# Mutating a minibinder against a KTSC domain-containing protein

The target is a KTSC domain-containing protein: MTTQFQIPEVHDLVSVTVDHVEYYGYVSSLDLDVRFLTARVEFYPGYERTFDLKDIKLVHFPEPRK

The starting binder is: MSEKLENFLVKARFNAENLPGGEDLAEAVRKVENGEASLEDILEALNAQIAYDEEKLEEEPDSRMYRHDLEIFKLIRQEVIRLIEEERAQ

Backbone model:
Amino acid sequence: MTTQFQIPEVHDLVSVTVDHVEYYGYVSSLDLDVRFLTARVEFYPGYERTFDLKDIKLVHFPEPRK
Amino acid sequence: MSEKLENFLVKARFNAENLPGGEDLAEAVRKVENGEASLEDILEALNAQIAYDEEKLEEEPDSRMYRHDLEIFKLIRQEVIRLIEEERAQ
Repeated sequence: MTTQFQIPEVHDLVSVTVDHVEYYGYVSSLDLDVRFLTARVEFYPGYERTFDLKDIKLVHFPEPRK
Repeated sequence: MSEKLENFLVKARFNAENLPGGEDLAEAVRKVENGEASLEDILEALNAQIAYDEEKLEEEPDSRMYRHDLEIFKLIRQEVIRLIEEERAQ
């Protein structure tokens, strides 16, 4: 069984790890071109960056184990 | 200080400094970075931040901003609780 990426939806809560730090943000847009799959992630109002979908993790909120 | 704790503090500071109303939390994080406060002080500041965001969301239920901020700070709170438990278990 192998991990495979999931395609998030706009406004999904996600995380991205940069330099060993897991940052939380929200998907602002998707680019599903045949040659590449990316999303823009907004970390705070006005600050967003582009990531490959394989580097993005969906965050399951509100309760993984409570 | 461990690398796990350092990475948590970077994340917490990033959100506190860039999300609305996070000044008290940001100061609590800076104090822990300087050895002047404890993780419990961050947890206290997080609880206050979450209560503030919950109040704002009750006032503006359709605010995506406050909903997003609340979810992020709740995740960070879960992390600091776990770190406190790990620290106490040593």

All structures and outcomes here are computed predictions, not laboratory measurements.

## 1. p.Ile50Val/p.Glu71Val

Binder Ile50, in helix 3, has no steady target contact, while Glu71, in helix 4, hydrogen-bonds to target Tyr26 and touches Phe61. Does p.Ile50Val/p.Glu71Val gain or lose affinity?

It gains predicted affinity and becomes the incumbent, the design that later mutants build on. Val71 gives up the hydrogen bond but stays against target Phe61. This hydrophobic patch may prefer valine to a charged side chain, though Val50 could also contribute.

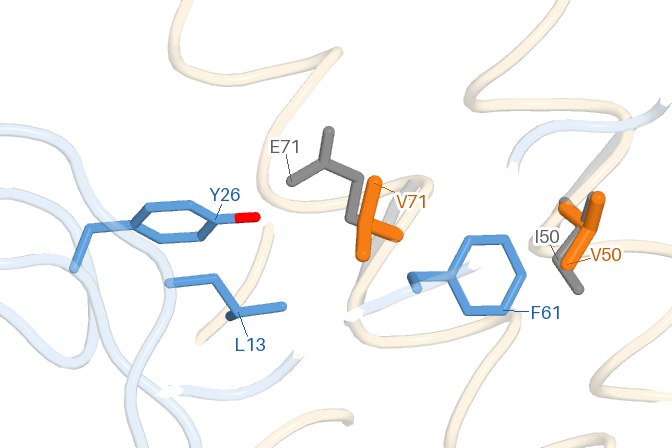
p.Ile50Val/p.Glu71Val, with old side chains gray, new ones orange, and target Leu13, Tyr26 and Phe61 blue. Only one of the repeated predictions is pictured each time, with dashes for its possible hydrogen bonds; some don't hold up in repeat predictions, and the text doesn't count them.

## 2. p.Lys11Arg/p.Phe14Ile

In binder helix 1, Lys11 lies against target Glu22 and Tyr24, and Phe14 sits among target Tyr23, Phe43, Tyr44 and Tyr47. Is p.Lys11Arg/p.Phe14Ile a stronger binder?

No, it is predicted to be far weaker, with no reliable placement on the target. Branched isoleucine probably cannot replace a flat ring in that aromatic pocket, although arginine may share the blame.

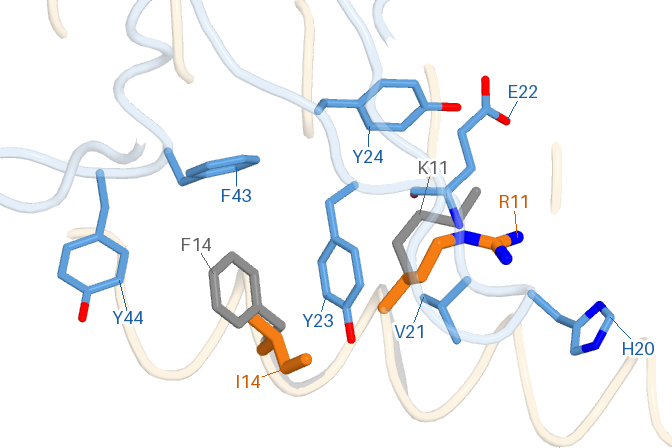
p.Lys11Arg/p.Phe14Ile overlaid on the earlier pose, with target His20, Val21, Glu22, Tyr23, Tyr24, Phe43 and Tyr44.

## 3. p.Asn18Pro/p.Leu19Ala

Binder Asn18 ends helix 1, Leu19 begins the next loop, and both touch target Tyr44. If the incumbent acquires p.Asn18Pro/p.Leu19Ala, which way does binding move?

Downward, the prediction says. Pro18 still reaches target Tyr44, but Ala19 does not. Binder Arg64 also loses target His11, and binder Ile72 loses target Tyr26. Shortening leucine plausibly costs packing, while proline may distort the helix end.

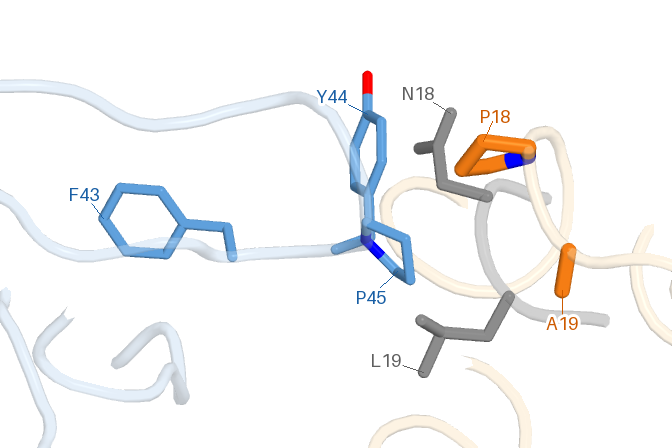
p.Asn18Pro/p.Leu19Ala beside target Phe43, Tyr44 and Pro45.

## 4. p.Phe14Leu/p.Glu79Arg

Binder Phe14 occupies the aromatic pocket. Glu79, in helix 4, hydrogen-bonds to target Tyr24 near the target's like-charged Glu22. What should we expect from p.Phe14Leu/p.Glu79Arg?

Greatly diminished predicted binding, with the complex left uncertain. Arginine could in principle relieve the repulsion, but losing the ring, the hydrogen bond or both may outweigh that.

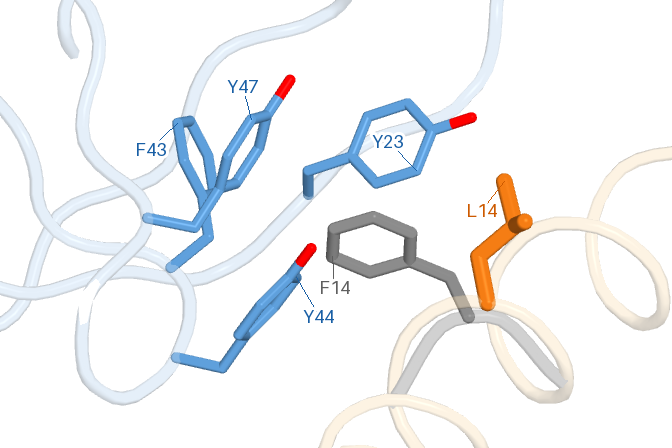
p.Phe14Leu overlaid on the earlier pose, with target Tyr23, Phe43, Tyr44 and Tyr47.

## 5. p.His68Arg/p.Ile76Asn

In binder helix 4, His68 touches target Tyr26 and hydrogen-bonds to it through its own backbone, while Ile76 meets target Tyr24. Where does p.His68Arg/p.Ile76Asn land relative to the incumbent?

Far below it in predicted binding, without a trustworthy bound arrangement. The target's tyrosines may pack poorly against a long, charged arginine or a polar asparagine.

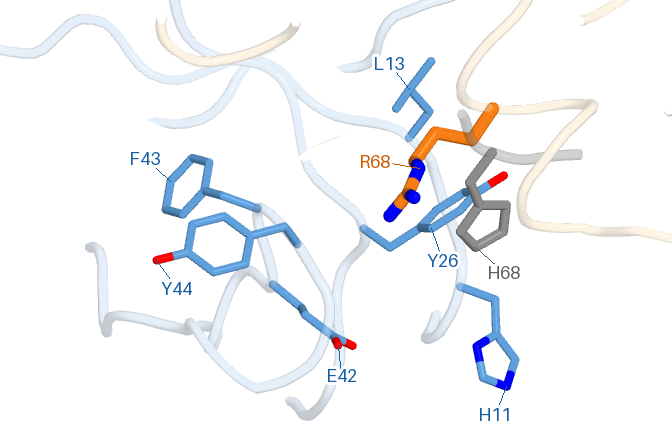
p.His68Arg with target His11, Leu13, Tyr26, Glu42, Phe43 and Tyr44.

## 6. p.Phe14Met/p.Arg67Ala

Binder Phe14 nestles among the target's rings, whereas Arg67, in helix 4, only grazes target Tyr26. Can you tell whether p.Phe14Met/p.Arg67Ala loses or gains affinity?

It loses heavily in predicted affinity and cannot be placed confidently. Since Arg67 is peripheral, the likelier cause is methionine, which is hydrophobic but lacks a rigid aromatic face.

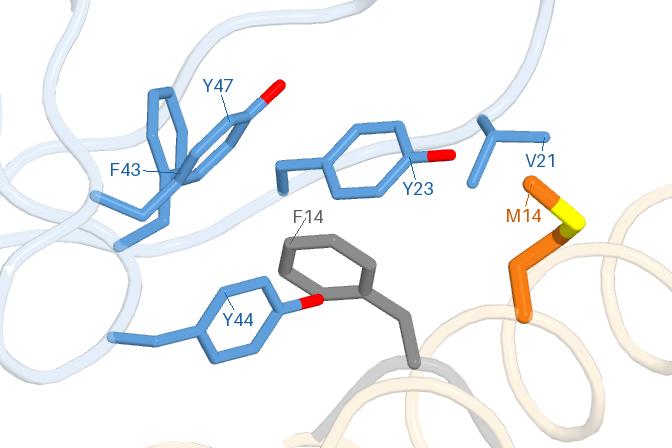
p.Phe14Met with target Val21, Tyr23, Phe43, Tyr44 and Tyr47.

## 7. p.Asn15Tyr/p.Ile42Val

Neither binder Asn15, in helix 1, nor binder Ile42, in helix 3, consistently touches the target. Does p.Asn15Tyr/p.Ile42Val bind more strongly?

Yes, it is predicted to, and both mutations carry forward. Tyr15 rests against target Tyr23 and hydrogen-bonds to the backbone of target Tyr24. Binder Asn18 and Arg64 gain hydrogen bonds to target Tyr44 and His11, respectively, although binder Ile72 leaves target Tyr24. Val42 remains out of contact, so tyrosine's longer reach is the likelier explanation.

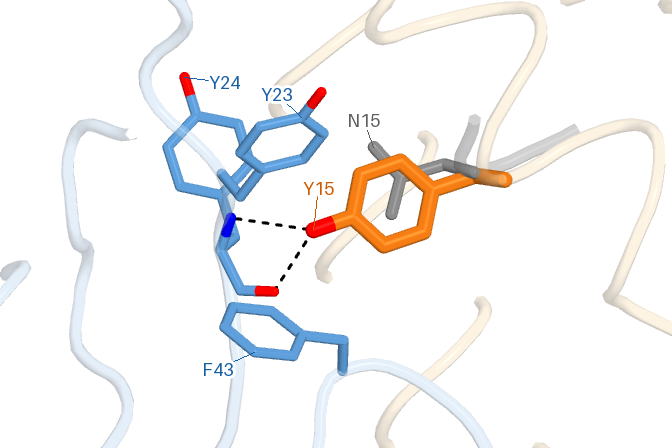
p.Asn15Tyr beside target Tyr23, Tyr24 and Phe43.

## 8. p.Glu3Gln/p.Tyr15Phe

Binder Glu3, early in helix 1, just brushes target His20, and binder Tyr15 engages target Tyr23 and the Tyr24 backbone. Suppose we add p.Glu3Gln/p.Tyr15Phe: where does binding go?

Sharply downward in the prediction, with no dependable pose. Phenylalanine keeps the ring but lacks the hydroxyl, suggesting that the hydrogen bond matters, though an effect of Gln3 cannot be excluded.

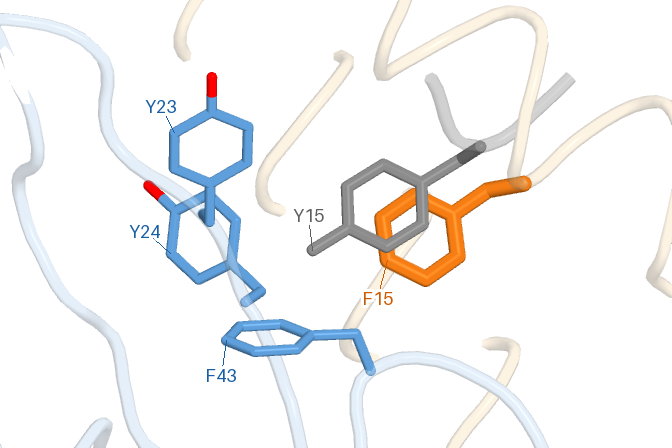
p.Tyr15Phe beside target Tyr23, Tyr24 and Phe43.

## 9. p.Asn18Ser/p.Arg64Gln

Binder Asn18 hydrogen-bonds to target Tyr44, and Arg64, in helix 4, to target His11. What is the expected outcome of p.Asn18Ser/p.Arg64Gln?

Binding is expected to diminish. Ser18 touches target Tyr44 without the hydrogen bond, and Gln64 makes no lasting contact. Both replacements may simply be too short.

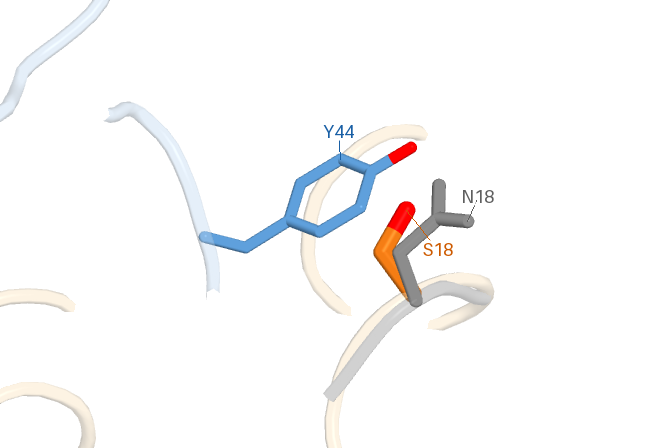
p.Asn18Ser beside target Tyr44.

## 10. p.Val10Leu/p.Phe14Tyr

Binder Val10 leans on target Val21, one helical turn before Phe14 enters the aromatic pocket. Does p.Val10Leu/p.Phe14Tyr land above or below the incumbent?

Far below, as computed, and its position on the target is unresolved. Both mutations add bulk: leucine may crowd target Val21, or the pocket may not accommodate a hydroxyl.

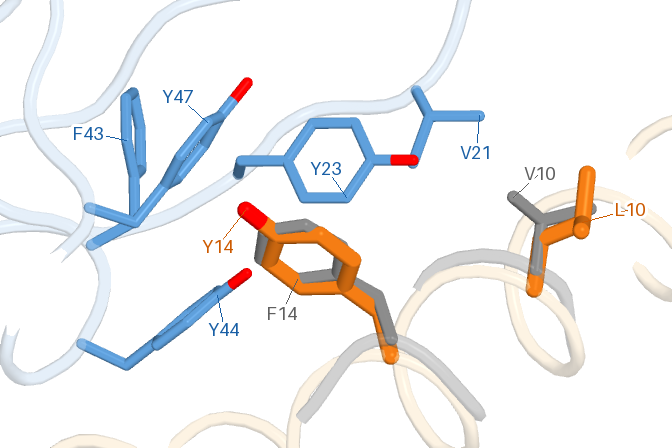
p.Val10Leu/p.Phe14Tyr with target Val21, Tyr23, Phe43, Tyr44 and Tyr47.

## 11. p.Phe14Tyr/p.Asn18Pro

Target Tyr44 lines the pocket around binder Phe14 and hydrogen-bonds to binder Asn18. Would you say p.Phe14Tyr/p.Asn18Pro gains or loses affinity?

It loses much predicted affinity, and no convincing complex emerges. The earlier mutant containing Pro18 retains a pose, so suspicion falls mainly on Tyr14, although neither mutation is tested alone.

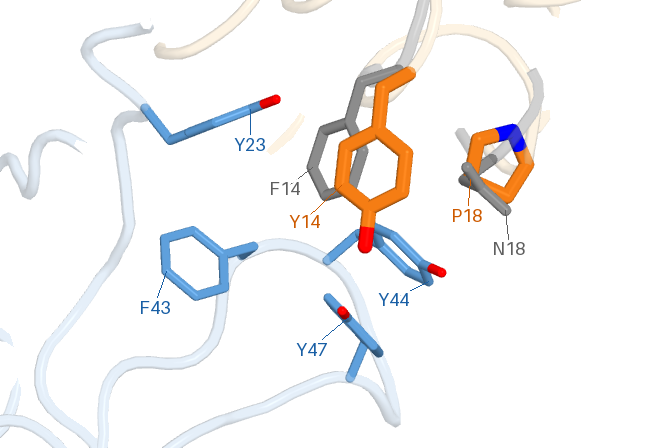
p.Phe14Tyr/p.Asn18Pro overlaid on the earlier pose, with target Tyr23, Phe43, Tyr44 and Tyr47.

## 12. p.Lys11Tyr/p.Val71Asp

Binder Lys11 now touches target Val21 and Tyr24 and hydrogen-bonds to the target's Glu22 backbone. Binder Val71 meets target Leu13 and Phe61. Is p.Lys11Tyr/p.Val71Asp a stronger binder?

No, it is modelled as much weaker, with no reliable contacts to inspect. Aspartate would put a charge against a hydrophobic patch, and tyrosine may not reproduce lysine's hydrogen bond.

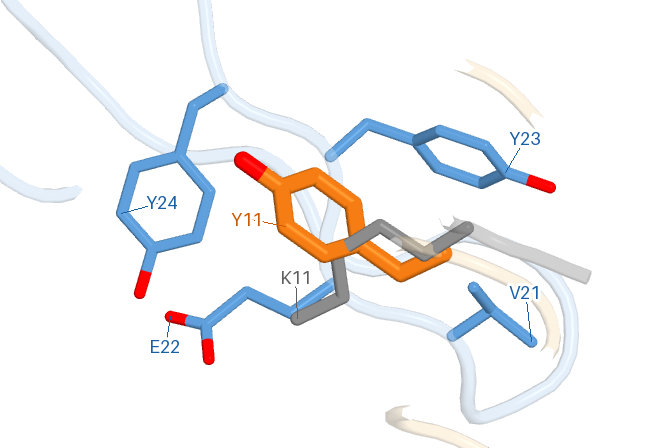
p.Lys11Tyr with target Val21, Glu22, Tyr23 and Tyr24.

## 13. p.His68Phe/p.Gln78Asp

In binder helix 4, His68 rests on target Tyr26, while Gln78 has no steady partner. Which way would p.His68Phe/p.Gln78Asp move binding?

Downward, by prediction. Phe68 touches target Tyr26, Phe43 and Tyr44, but binder Met65 loses target Pro45, and binder Arg64 loses its hydrogen bond to target His11. The larger ring may displace its neighbours, or aspartate may destabilize the helix.

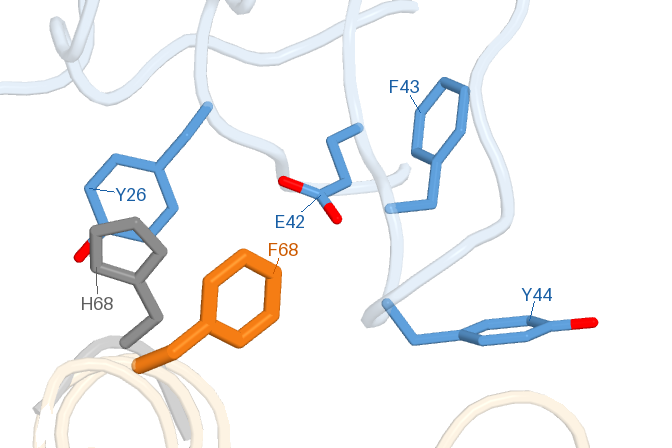
p.His68Phe with target Tyr26, Glu42, Phe43 and Tyr44.

## 14. p.Leu19Phe/p.Arg64Tyr

Binder Leu19 contacts target Tyr44, and binder Arg64 hydrogen-bonds to target His11. What outcome do you expect for p.Leu19Phe/p.Arg64Tyr?

Predicted binding diminishes. Yet Phe19 reaches target Tyr44 and Pro45, and Tyr64 trades target His11 for a hydrogen bond to target Glu42. The contacts do not readily explain the decline.

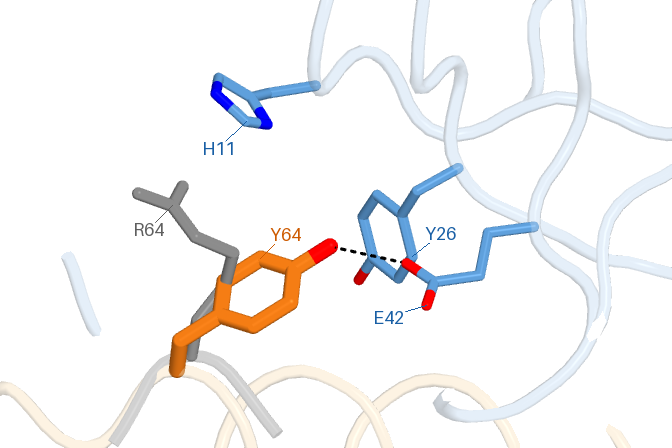
p.Arg64Tyr with target His11, Tyr26 and Glu42.

## 15. p.Lys11His/p.Asn18Leu

Binder Lys11 hydrogen-bonds to the backbone of target Glu22, and binder Asn18 to target Tyr44. Where does p.Lys11His/p.Asn18Leu stand against the incumbent?

Far below it in the prediction, without a credible binding mode. Histidine lacks lysine's reach and leucine's side chain cannot hydrogen-bond, so helix 1 may lose both polar anchors.

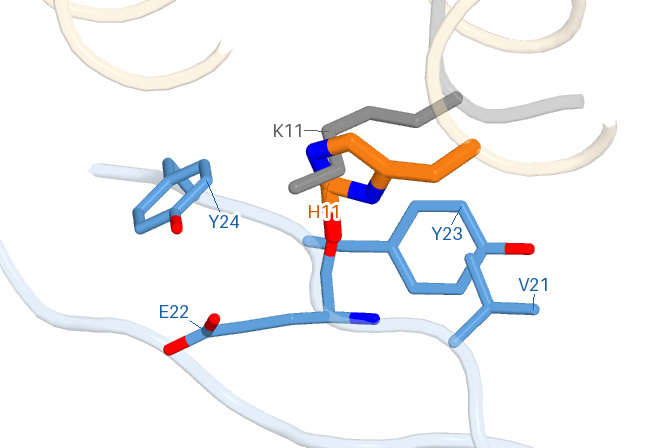
p.Lys11His with target Val21, Glu22, Tyr23 and Tyr24.

## 16. p.Ile72Val/p.Glu79Lys

In binder helix 4, Ile72 touches target Tyr26, while Glu79 lies against target Tyr24 and hydrogen-bonds to it. Does p.Ile72Val/p.Glu79Lys lose or gain affinity?

It loses predicted affinity. Lys79 leaves target Tyr24 for a salt bridge with target Glu22, Val72 shifts to target Tyr24, and binder Tyr15 slips off target Tyr23. The new charge pair apparently fails to repay the disturbed packing.

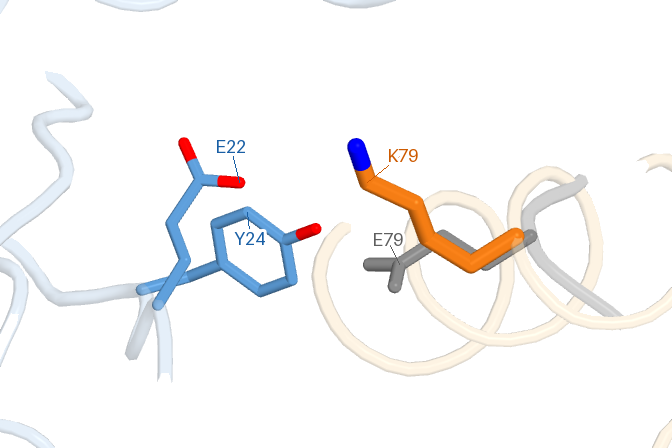
p.Glu79Lys beside target Glu22 and Tyr24.

## 17. p.Glu44Ala/p.Asp69Ala

Binder Glu44, in helix 3, and Asp69, in helix 4, make no persistent target contact. Is p.Glu44Ala/p.Asp69Ala a stronger binder?

Yes, it is predicted to be stronger and becomes the incumbent. Neither alanine steadily touches the target, but binder Tyr15 gains target Phe43, and binder Arg64 exchanges its hydrogen bond to target His11 for a salt bridge with target Glu42 and contact with target Pro45. The effect is presumably indirect: alanine favors helices, and removing nearby Asp69 might free Arg64.

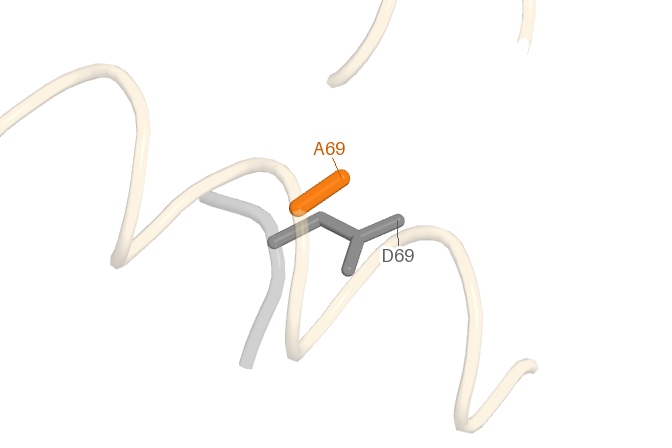
p.Asp69Ala, with no target residue close enough to draw.

## What this target wants

The best design carries p.Asn15Tyr/p.Ile42Val/p.Glu44Ala/p.Ile50Val/p.Asp69Ala/p.Glu71Val. It has a confidently modelled interface and is predicted to bind far better than the start.

Its sequence is: MSEKLENFLVKARFYAENLPGGEDLAEAVRKVENGEASLEDVLAALNAQVAYDEEKLEEEPDSRMYRHALVIFKLIRQEVIRLIEEERAQ

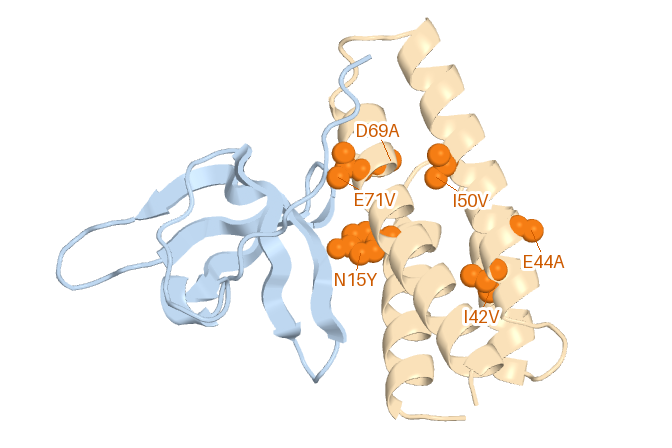
The final complex, with the target pale blue, the binder pale orange and side chains that differ from the start as orange spheres.

On binder helix 1, the predictions favor Phe14 in the pocket of target Tyr23, Phe43, Tyr44 and Tyr47. Around it they favor side chains that can hydrogen-bond: long Lys11 and aromatic Tyr15 to the target's strand backbone, and Asn18 to target Tyr44. Binder Asn7, Val10 and Leu19 complete this face.

On binder helix 4, they favor hydrophobic Val71 and Leu75 at the patch around target Leu13 and Phe61, His68 against target Tyr26, positive Arg64 near target Glu42, and Ile72 and Glu79 against target Tyr24.

The predictions argue against replacing binder Phe14 or Lys11, removing the Tyr15 hydroxyl, or placing an acid at position 71, though every mutation is judged alongside another. They also caution that extra contacts or a new salt bridge need not improve a design, while mutations outside the interface can.